# Nanobody variants against a Williamsia thioesterase

The nanobody covers a largely hydrophobic surface of a Williamsia thioesterase, where the side of a helix lies next to a glycine-containing stretch that runs into a strand. Charged side chains border the patch. Nothing here is measured: structures and outcomes alike are computed predictions.

Target sequence: MTGMSDHVVTVSLQLRWGDMDVNNHINNVAIARLFEESRVRAGMALLIASGAPPSEDGALIDGGLVVVRQEIEYLASIPYSGDDITSRVWLSRVGTSSFDFGCVLTDPAGAPFAQAETTLVCVDPAGRPVGLGEGVAAAMRDRVEAPVALRSRRP

Starting nanobody: QLQLQESGPGLVKPSETLSLTCTVSGGSSIADRYFWGWIRQPPGKGLEWIGHITNSLITDYNPSLENRVTISVDTSKNQFSLKLSSVTAADTAVYYCARSDYSGGIFRFFAVRGQGTLVTVSS

Co-folded model of the target and the binder:
């Protein structure tokens, strides 16, 4: 059965020599781009899941999604190599017009490099926020997994 | 105007391969920087993403289908195609082809899509 794998999408990502910093590790801006690539590659599988009814107004399918917030934690340096790294992506929260993707970058054995929580907002063709639709949001909520365990902020 | 149109047999026997073609016309080329994809809607159920291919021939497939799916392009005919092998009654659905985009920080999923074609898997 594929139930748990249906909620988490795995993406293989190639590293680029030009993204190294002076310490021979992938720089933090390039890591943010790896998270972006992850969302682009995984988004359709996560958002257009089996059993999700189409929105009557078409907001998710006909409109667009804009990133409005991202929190990133860097857990270990990513050395450049010819081997791909792994990204795991899932839905971690679903609101009325917004939702979060959780994402973890790992080596091939699953040791973590970085993790992020990213918030996207559904927008109409004019760029204005619109609701996901109750049926679509309910279907997405059925696939939500626990968010990335980010460190607590100090009060 | 930009049109995507599905074509292919509407009836497929179990265990055979479902084969559909999407013809792109009216102002867009399959070589343009987009995701060219397939989605389906089984009777009484919601949409299911099958997969896509980019203008650079990079494919991503729904993990639940990936062992049975091939998406390919024919740039000379401005077409892309779906093959789904070893079909069963569960593969009966309306199949749509679609164009998706990521540009300027904005995902646009299946806003441009065909009218859909029913494929029935039956003896």
């Amino acid at each position: 059965m594929t139930g748990m794998s249906d909620h988490v999408v795995t993406v293989s990502l190639q590293l680029r020599w030009g993204d190294m910093d002076v310490n021979n590790h992938i720089n933090n801006v390039a890591i943010a781009r790896l998270f972006e690539e992850s969302r682009v590659r995984a988004g359709m599988a996560l958002l257009i899941a089996s059993g999700a009814p189409p929105s009557e107004d078409g907001a998710l399918i006909d409109g667009g999604l804009v990133v409005v917030r991202q929190e990133i934690e860097y857990l270990a340096s990513i050395p450049y190599s010819g081997d791909d790294i792994t990204s795991r992506v899932w839905l971690s929260r679903v609101g009325t017009s917004s939702f979060d993707f959780g994402c973890v970058l790992t080596d091939p054995a699953g040791a973590p490099f970085a993790q992020a929580e990213t918030t996207l907002v559904c927008v109409d063709p004019a760029g204005r926020p619109v609701g996901l639709g109750e049926g679509v949001a309910a279907a997405m909520r059925d696939r939500v997994e626990a968010p990335v365990a980010l460190r607590s902020r100090r009060p | 105007q930009l049109q995507l149109q599905e074509s292919g047999p509407g009836l497929v026997k179990p265990s055979e391969t479902l084969s559909l073609t999407c013809t792109v016309s009216g102002g867009s080329s399959i070589a343009d920087r987009y995701f060219w994809g397939w989605i389906r809607q089984p009777p009484g159920k919601g949409l299911e993403w099958i997969g896509h291919i980019t203008n650079s021939l990079i494919t991503d497939y729904n993990p639940s289908l990936e062992n049975r799916v091939t998406i390919s392009v024919d740039t000379s005919k401005n077409q892309f195609s779906l093959k789904l092998s070893s079909v069963t009654a569960a593969d009966t659905a309306v199949y749509y082809c679609a164009r998706s985009d990521y540009s300027g920080g904005i995902f646009r999923f299946f806003a441009v899509r065909g009218q859909g074609t029913l494929v029935t898997v039956s003896s």

In the starting model, the binder's CDR3 reaches from the helix to the strand, while its framework residue W49 rests on target M44, A45 and I48. Each mutant is made from, and compared with, the best design so far, called the incumbent. All changes are in the binder.

## 1. R108Q+F110W

In CDR3, R108 grazes target G63 and G64, and F110 lies against target M44, I48 and I61. Looking at R108Q+F110W, the predicted binding verdict is unfavorable. The model cannot place this mutant reliably. Tryptophan may be too bulky at 110, but its effect cannot be separated from the loss of arginine.

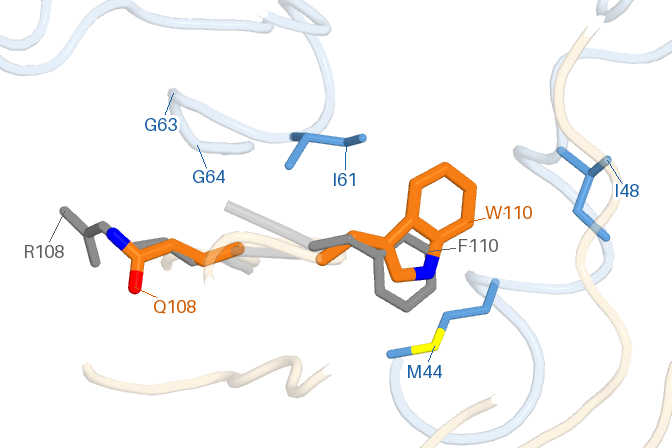
R108Q+F110W beside target M44, I48, I61, G63 and G64, with old side chains gray, new ones orange and target residues blue. Each close-up shows one of several predicted models, with close polar atoms joined by dashes; a bond that most other predictions lack is treated as absent in the text.

## 2. H52Y+S100L

H52 in CDR2 rests on target M44, which S100 in CDR3 only brushes. H52Y+S100L is predicted to make the nanobody bind far worse. No dependable pose emerges. Both side chains grow, so crowding around that methionine is a possible cause.

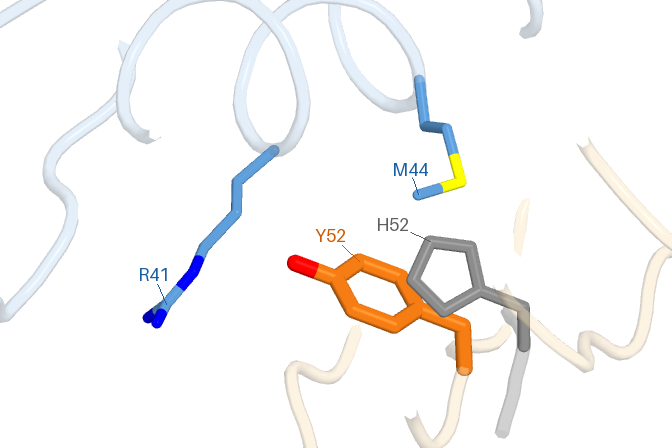
H52Y with target R41 and M44.

## 3. R108S+F109M

R108 skims target G63 and G64, while its CDR3 neighbor F109 nestles among target M44, L47, L60 and L65. Predicted affinity for the R108S+F109M variant goes down sharply. Its placement is uncertain, so contacts cannot explain the drop. The starting design remains the incumbent.

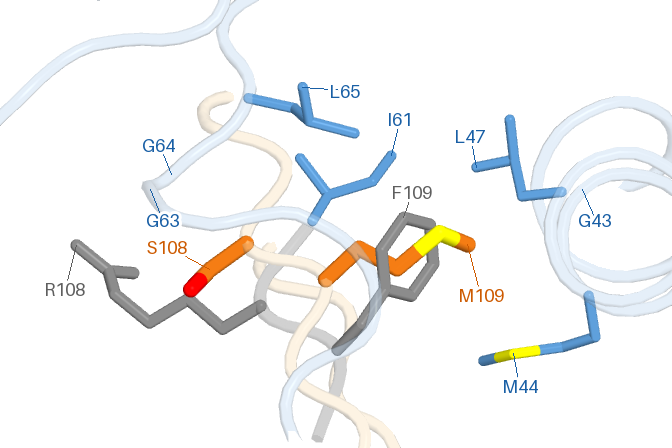
R108S+F109M near target M44, L47, G63, G64 and L65.

## 4. F35L+I106L

F35 in CDR1 touches target V40, and I106 in CDR3 lies along target G64 and V66. Bottom line on F35L+I106L: improved predicted binding, and this mutant becomes the incumbent.

L35 still reaches target V40, L106 keeps target G64 but loses V66, and binder H52 gains contact with target R41. The smaller residue at 35 may let its neighbors settle against the helix, though neither change is tested alone.

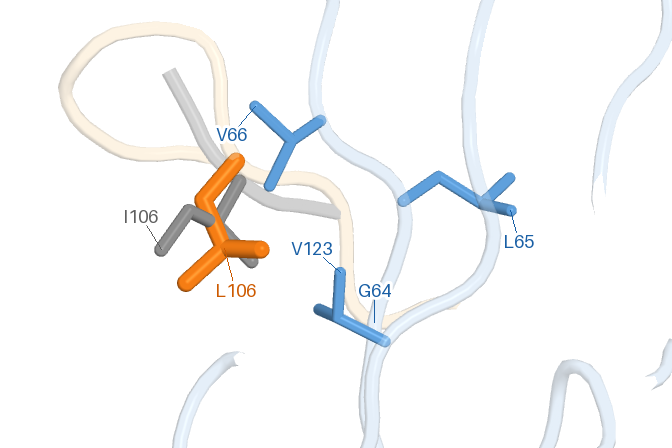
I106L with target G64, L65, V66 and V123.

## 5. L35Y+F110H

L35 sits on target V40, and F110 covers target M44, I48 and I61. For L35Y+F110H, the computed verdict is strongly unfavorable. The mutant has no trustworthy pose. Both changes bring polar groups to nonpolar partners, which may cost hydrogen bonds to water without replacing them.

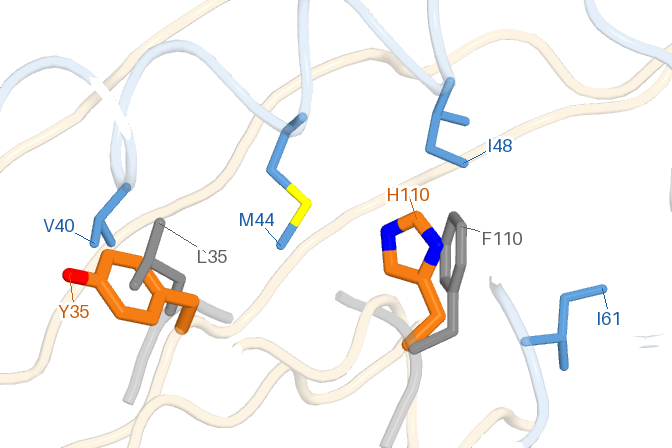
L35Y+F110H with target V40, M44, I48 and I61.

## 6. D60Q+F107H+R108E

D60 in CDR2 forms a salt bridge with target R41. In CDR3, F107 contacts target V40 and L65 and shares a backbone hydrogen bond with the latter, while the incumbent's R108 hydrogen-bonds to the backbone of target G63. D60Q+F107H+R108E is expected to make the nanobody bind much worse.

The model is unsure where the mutant sits. Removing the salt bridge, making 107 more polar and reversing the charge at 108 could each contribute.

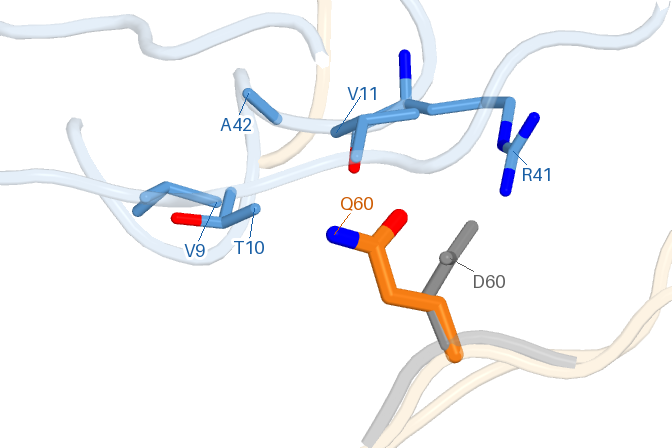
D60Q, with the mutant laid onto the incumbent's pose, near target V9, T10, V11, R41 and A42.

## 7. S100R+F107L

S100 has no consistent target partner in the incumbent, and F107 spans target V40 and L65. Predicted affinity for the S100R+F107L variant falls steeply.

The pose shifts. R100 meets target M44, and L107 retains its packing and backbone bond with target L65 but leaves V40. Binder F109 trades target G43 for I61, and binder I58 and L106 pick up target R41 and V66, respectively. The new contacts apparently fail to compensate for the disturbed fit.

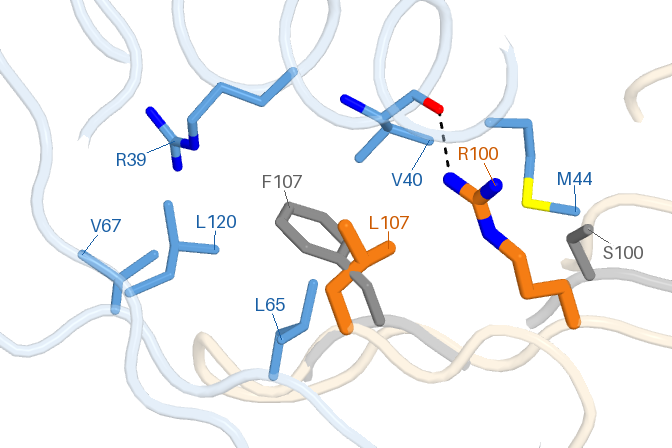
S100R+F107L with target R39, V40, M44 and L65.

## 8. F107N+F109I

F107 touches target V40 and L65, and the incumbent's F109 lies among target G43, M44, L47 and L65. The bottom line for F107N+F109I is much poorer modelled binding. No reliable complex is found. A polar asparagine is plausibly a poor match for the greasy surroundings of 107.

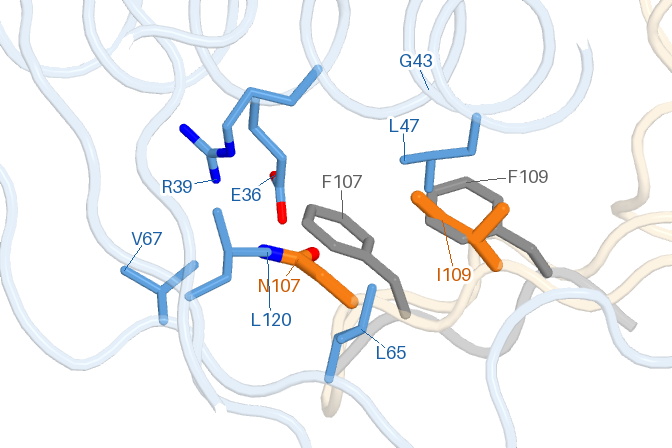
F107N+F109I with target R39, G43, L47, L65 and L120.

## 9. F107L+F109V

The same two rings, which bridge the target's helix and its L65, are replaced by smaller aliphatic groups. Looking at F107L+F109V, the predicted verdict is unfavorable.

L107 holds target L65, backbone bond included, but loses V40, and V109 reaches only target M44. Binder S100 gains target M44, while F110 loses target I61. Shrinking both residues may leave the space between helix and strand underfilled.

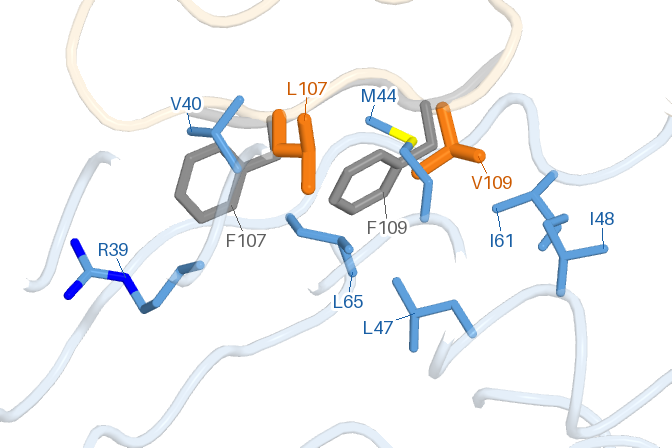
F107L+F109V with target V40, M44, L47, I61 and L65.

## 10. G105F+F109N

G105 in CDR3 lightly touches target E36, L65, V66 and V67, and F109 contacts target G43, M44, L47 and L65. In the model, G105F+F109N makes the nanobody bind far worse. The pose is unresolved. A ring may not fit where glycine passes the strand, and asparagine may suit the nonpolar site at 109 poorly.

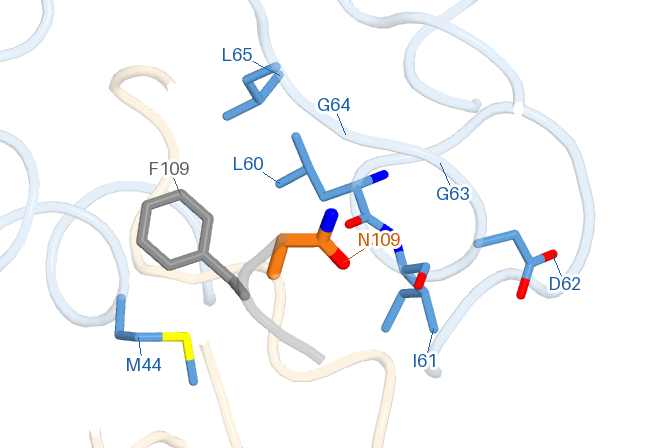
F109N, with the mutant superimposed on the incumbent's pose, near target M44, L60, I61 and L65.

## 11. D60K+F107Y+F109Y

D60 pairs with target R41, and F107 and F109 both lean on target L65. Predicted affinity for the D60K+F107Y+F109Y variant drops a long way. No convincing arrangement appears. Lysine probably repels the target arginine, and the added hydroxyls may be buried without partners.

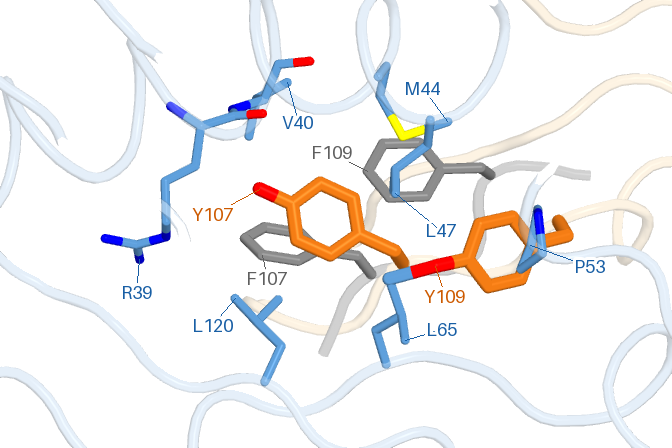
F107Y+F109Y with target V40, M44, L47 and L65.

## 12. F107V+F109S+F110M

Together these CDR3 phenylalanines cover the hydrophobic patch, including target V40, M44, L47, I48, I61 and L65. Bottom line on F107V+F109S+F110M: poorer predicted binding.

The nanobody adopts a different pose. V107 just brushes target G63 and G64, S109 grazes target A59, I61 and G63, and M110 rests on target G64. Removing all three rings probably releases this part of the loop from the helix.

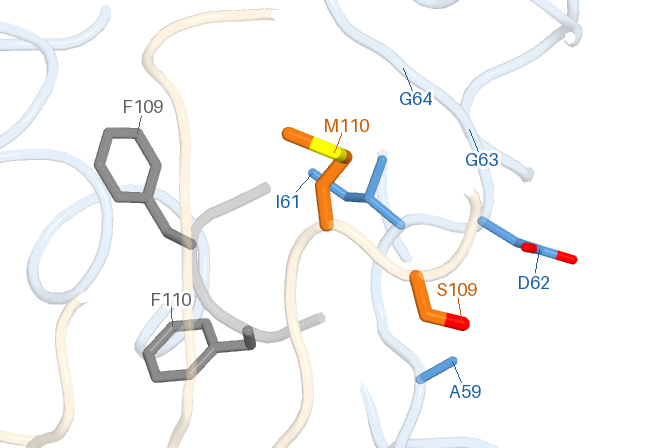
F109S+F110M, with the old binder laid onto the new pose, near target A59, I61, G63 and G64.

## 13. L35F+D60E+F107E

L35 touches target V40, D60 pairs with target R41, and F107 contacts target V40 and L65. For L35F+D60E+F107E, the computed binding verdict is heavily unfavorable. The model settles on no clear pose. F35 is accommodated in the starting design and E60 keeps the negative charge, so suspicion falls on burying glutamate at 107, although that change is not isolated.

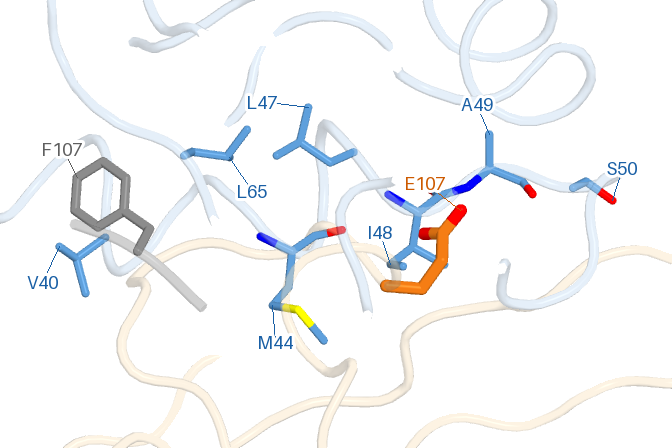
F107E, with the mutant laid onto the incumbent's pose, near target V40, M44, L47 and L65.

## 14. Y102H+F110E

Y102 in CDR3 lies against target E36 and V40 and hydrogen-bonds to the glutamate. F110 covers target M44, I48 and I61. Y102H+F110E is predicted to make the nanobody bind much worse. Its position cannot be assigned with confidence. Histidine may fall short of target E36, and E110 would put a charge against nonpolar side chains.

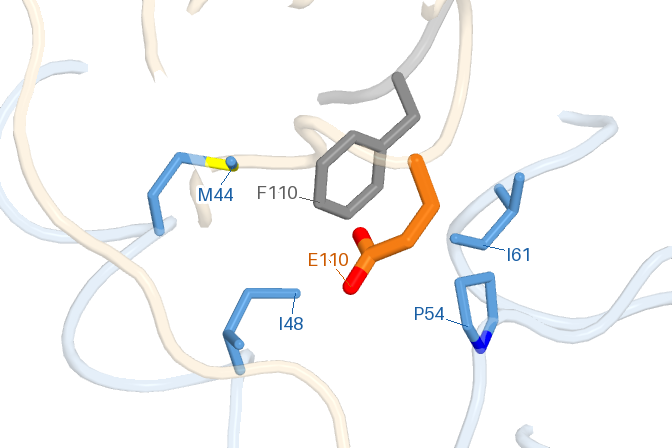
F110E, with the mutant overlaid on the incumbent's pose, near target M44, I48, P54 and I61.

## 15. L35A+H52R

L35 and H52 contact neighboring helix residues, target V40 and R41, respectively. Predicted affinity for the L35A+H52R variant goes far down. There is no dependable structure to inspect. Alanine may be too short to reach the valine, and the new arginine would face a like charge.

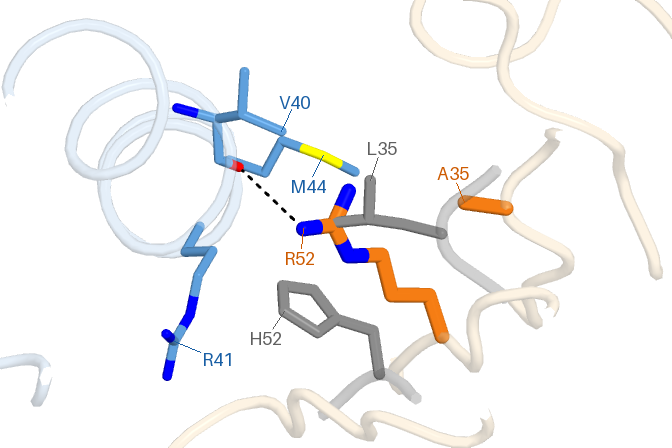
L35A+H52R with target V40, R41 and M44.

## 16. S100I+F109M+F110V

S100 makes no lasting contact, F109 touches target G43, M44, L47 and L65, and F110 touches target M44, I48 and I61. The bottom line for S100I+F109M+F110V is far poorer computed binding.

In a shifted pose, I100 meets target M44, M109 lies on target I61 and L65, and V110 only skims target I61 and G64. Binder Q41 gains target P54, while L106 loses target G64. As in mutants 2 and 7, extra bulk at 100 may displace the loop, though it always comes with other changes.

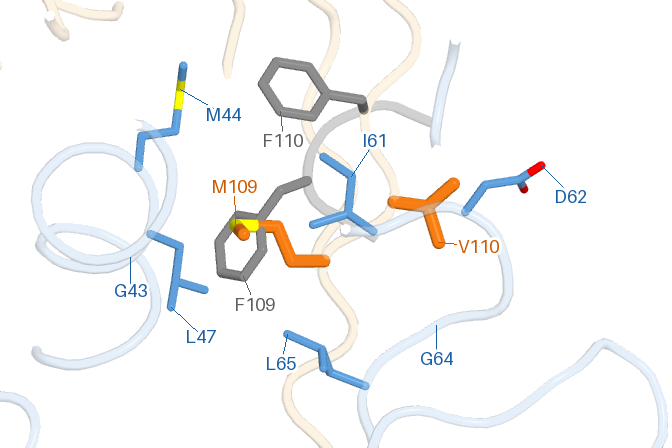
F109M+F110V with target M44, L47, I61, G64 and L65.

## 17. F109P+F110M

Both phenylalanines touch target M44, with F109 also reaching target G43, L47 and L65, and F110 reaching target I48 and I61. Looking at F109P+F110M, the predicted binding verdict is favorable, and both changes join the incumbent.

P109 rests on target M44. M110 lies against target I61 and forms a backbone-to-backbone hydrogen bond with it, while binder F107 loses target V40. Side-chain contacts thin out, so the gain may come from loop shape: proline restricts the backbone and could position its neighbor for the new bond.

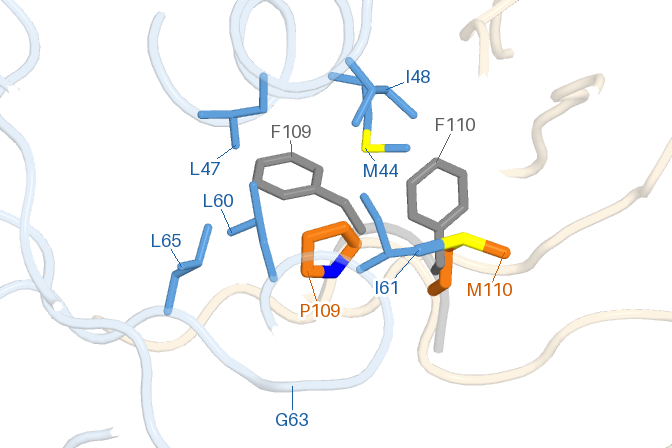
F109P+F110M with target M44, L47, I48, I61 and L65.

## 18. I30S+R33M+L106I

I30 and R33 in CDR1 have no stable contact with the target, and L106 touches target G64. I30S+R33M+L106I is predicted to make the nanobody bind better, and this mutant becomes the incumbent.

S30 remains unengaged, M33 settles on target E37 and V40, and the restored I106 reaches target V66 as well as G64. Binder L35 gains target R41, Q41 gains target P54, and Y102 regains its hydrogen bond to target E36. Binder L47 loses target I61, and G105 loses a backbone bond to target V67. Added packing at 33 and 106 is a plausible explanation, but the changes cannot be credited separately.

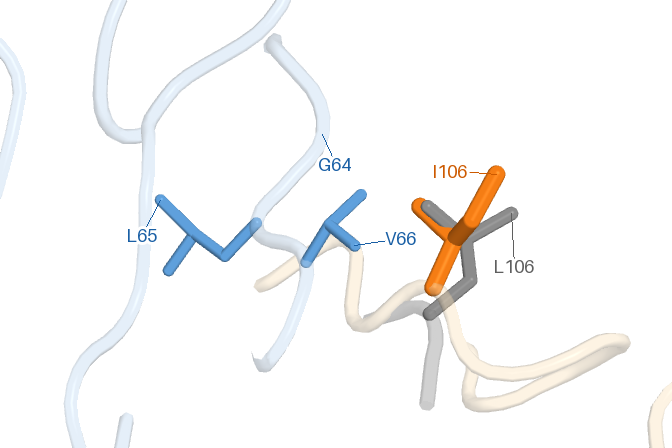
L106I with target G64, L65 and V66.

## What the predictions favor

Mutant 18 is the best design overall, with a confidently modelled interface and predicted binding far better than the start. It carries I30S+R33M+F35L+F109P+F110M.

Final nanobody: QLQLQESGPGLVKPSETLSLTCTVSGGSSSADMYLWGWIRQPPGKGLEWIGHITNSLITDYNPSLENRVTISVDTSKNQFSLKLSSVTAADTAVYYCARSDYSGGIFRPMAVRGQGTLVTVSS

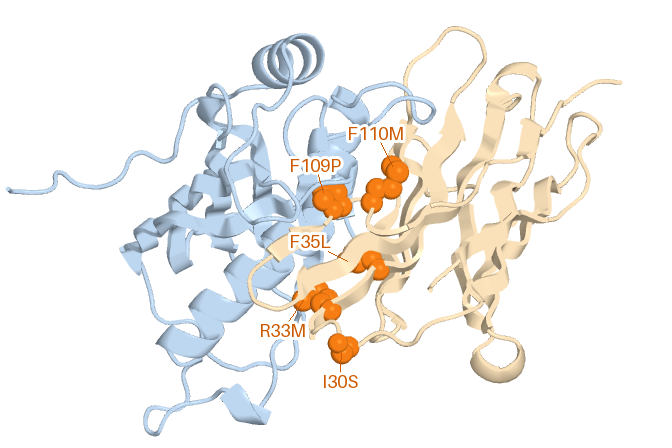
The whole final complex, with the target pale blue, the binder pale orange and side chains that differ from the start as orange spheres.

The predictions favor a nonpolar CDR3 fitted between the target's helix and strand. In the final model, F107 contacts target V40, G43 and L65 and bonds to the backbone of target L65. Every mutant replacing it fares worse, though always alongside other changes. I106 follows target G64 and V66, P109 now touches target I61 and L65, and M110 covers target I61. Positions 109 and 110 need not be aromatic, since the proline and methionine pair outranks the phenylalanines.

Along the helix, the favored design uses medium-sized hydrophobic residues, M33 and L35, around target V40, and the large ring of W49 over target M44, A45 and I48. Polar partners meet the charged rim: Y102 hydrogen-bonds to target E36, and acidic D60 pairs with target R41, which binder H52 and T54 also touch.

As far as combined changes can show, the predictions favor keeping binder positions 100 and 105 small, avoiding positive charge at 52 and 60, and keeping polar or charged side chains out of 107, 109 and 110.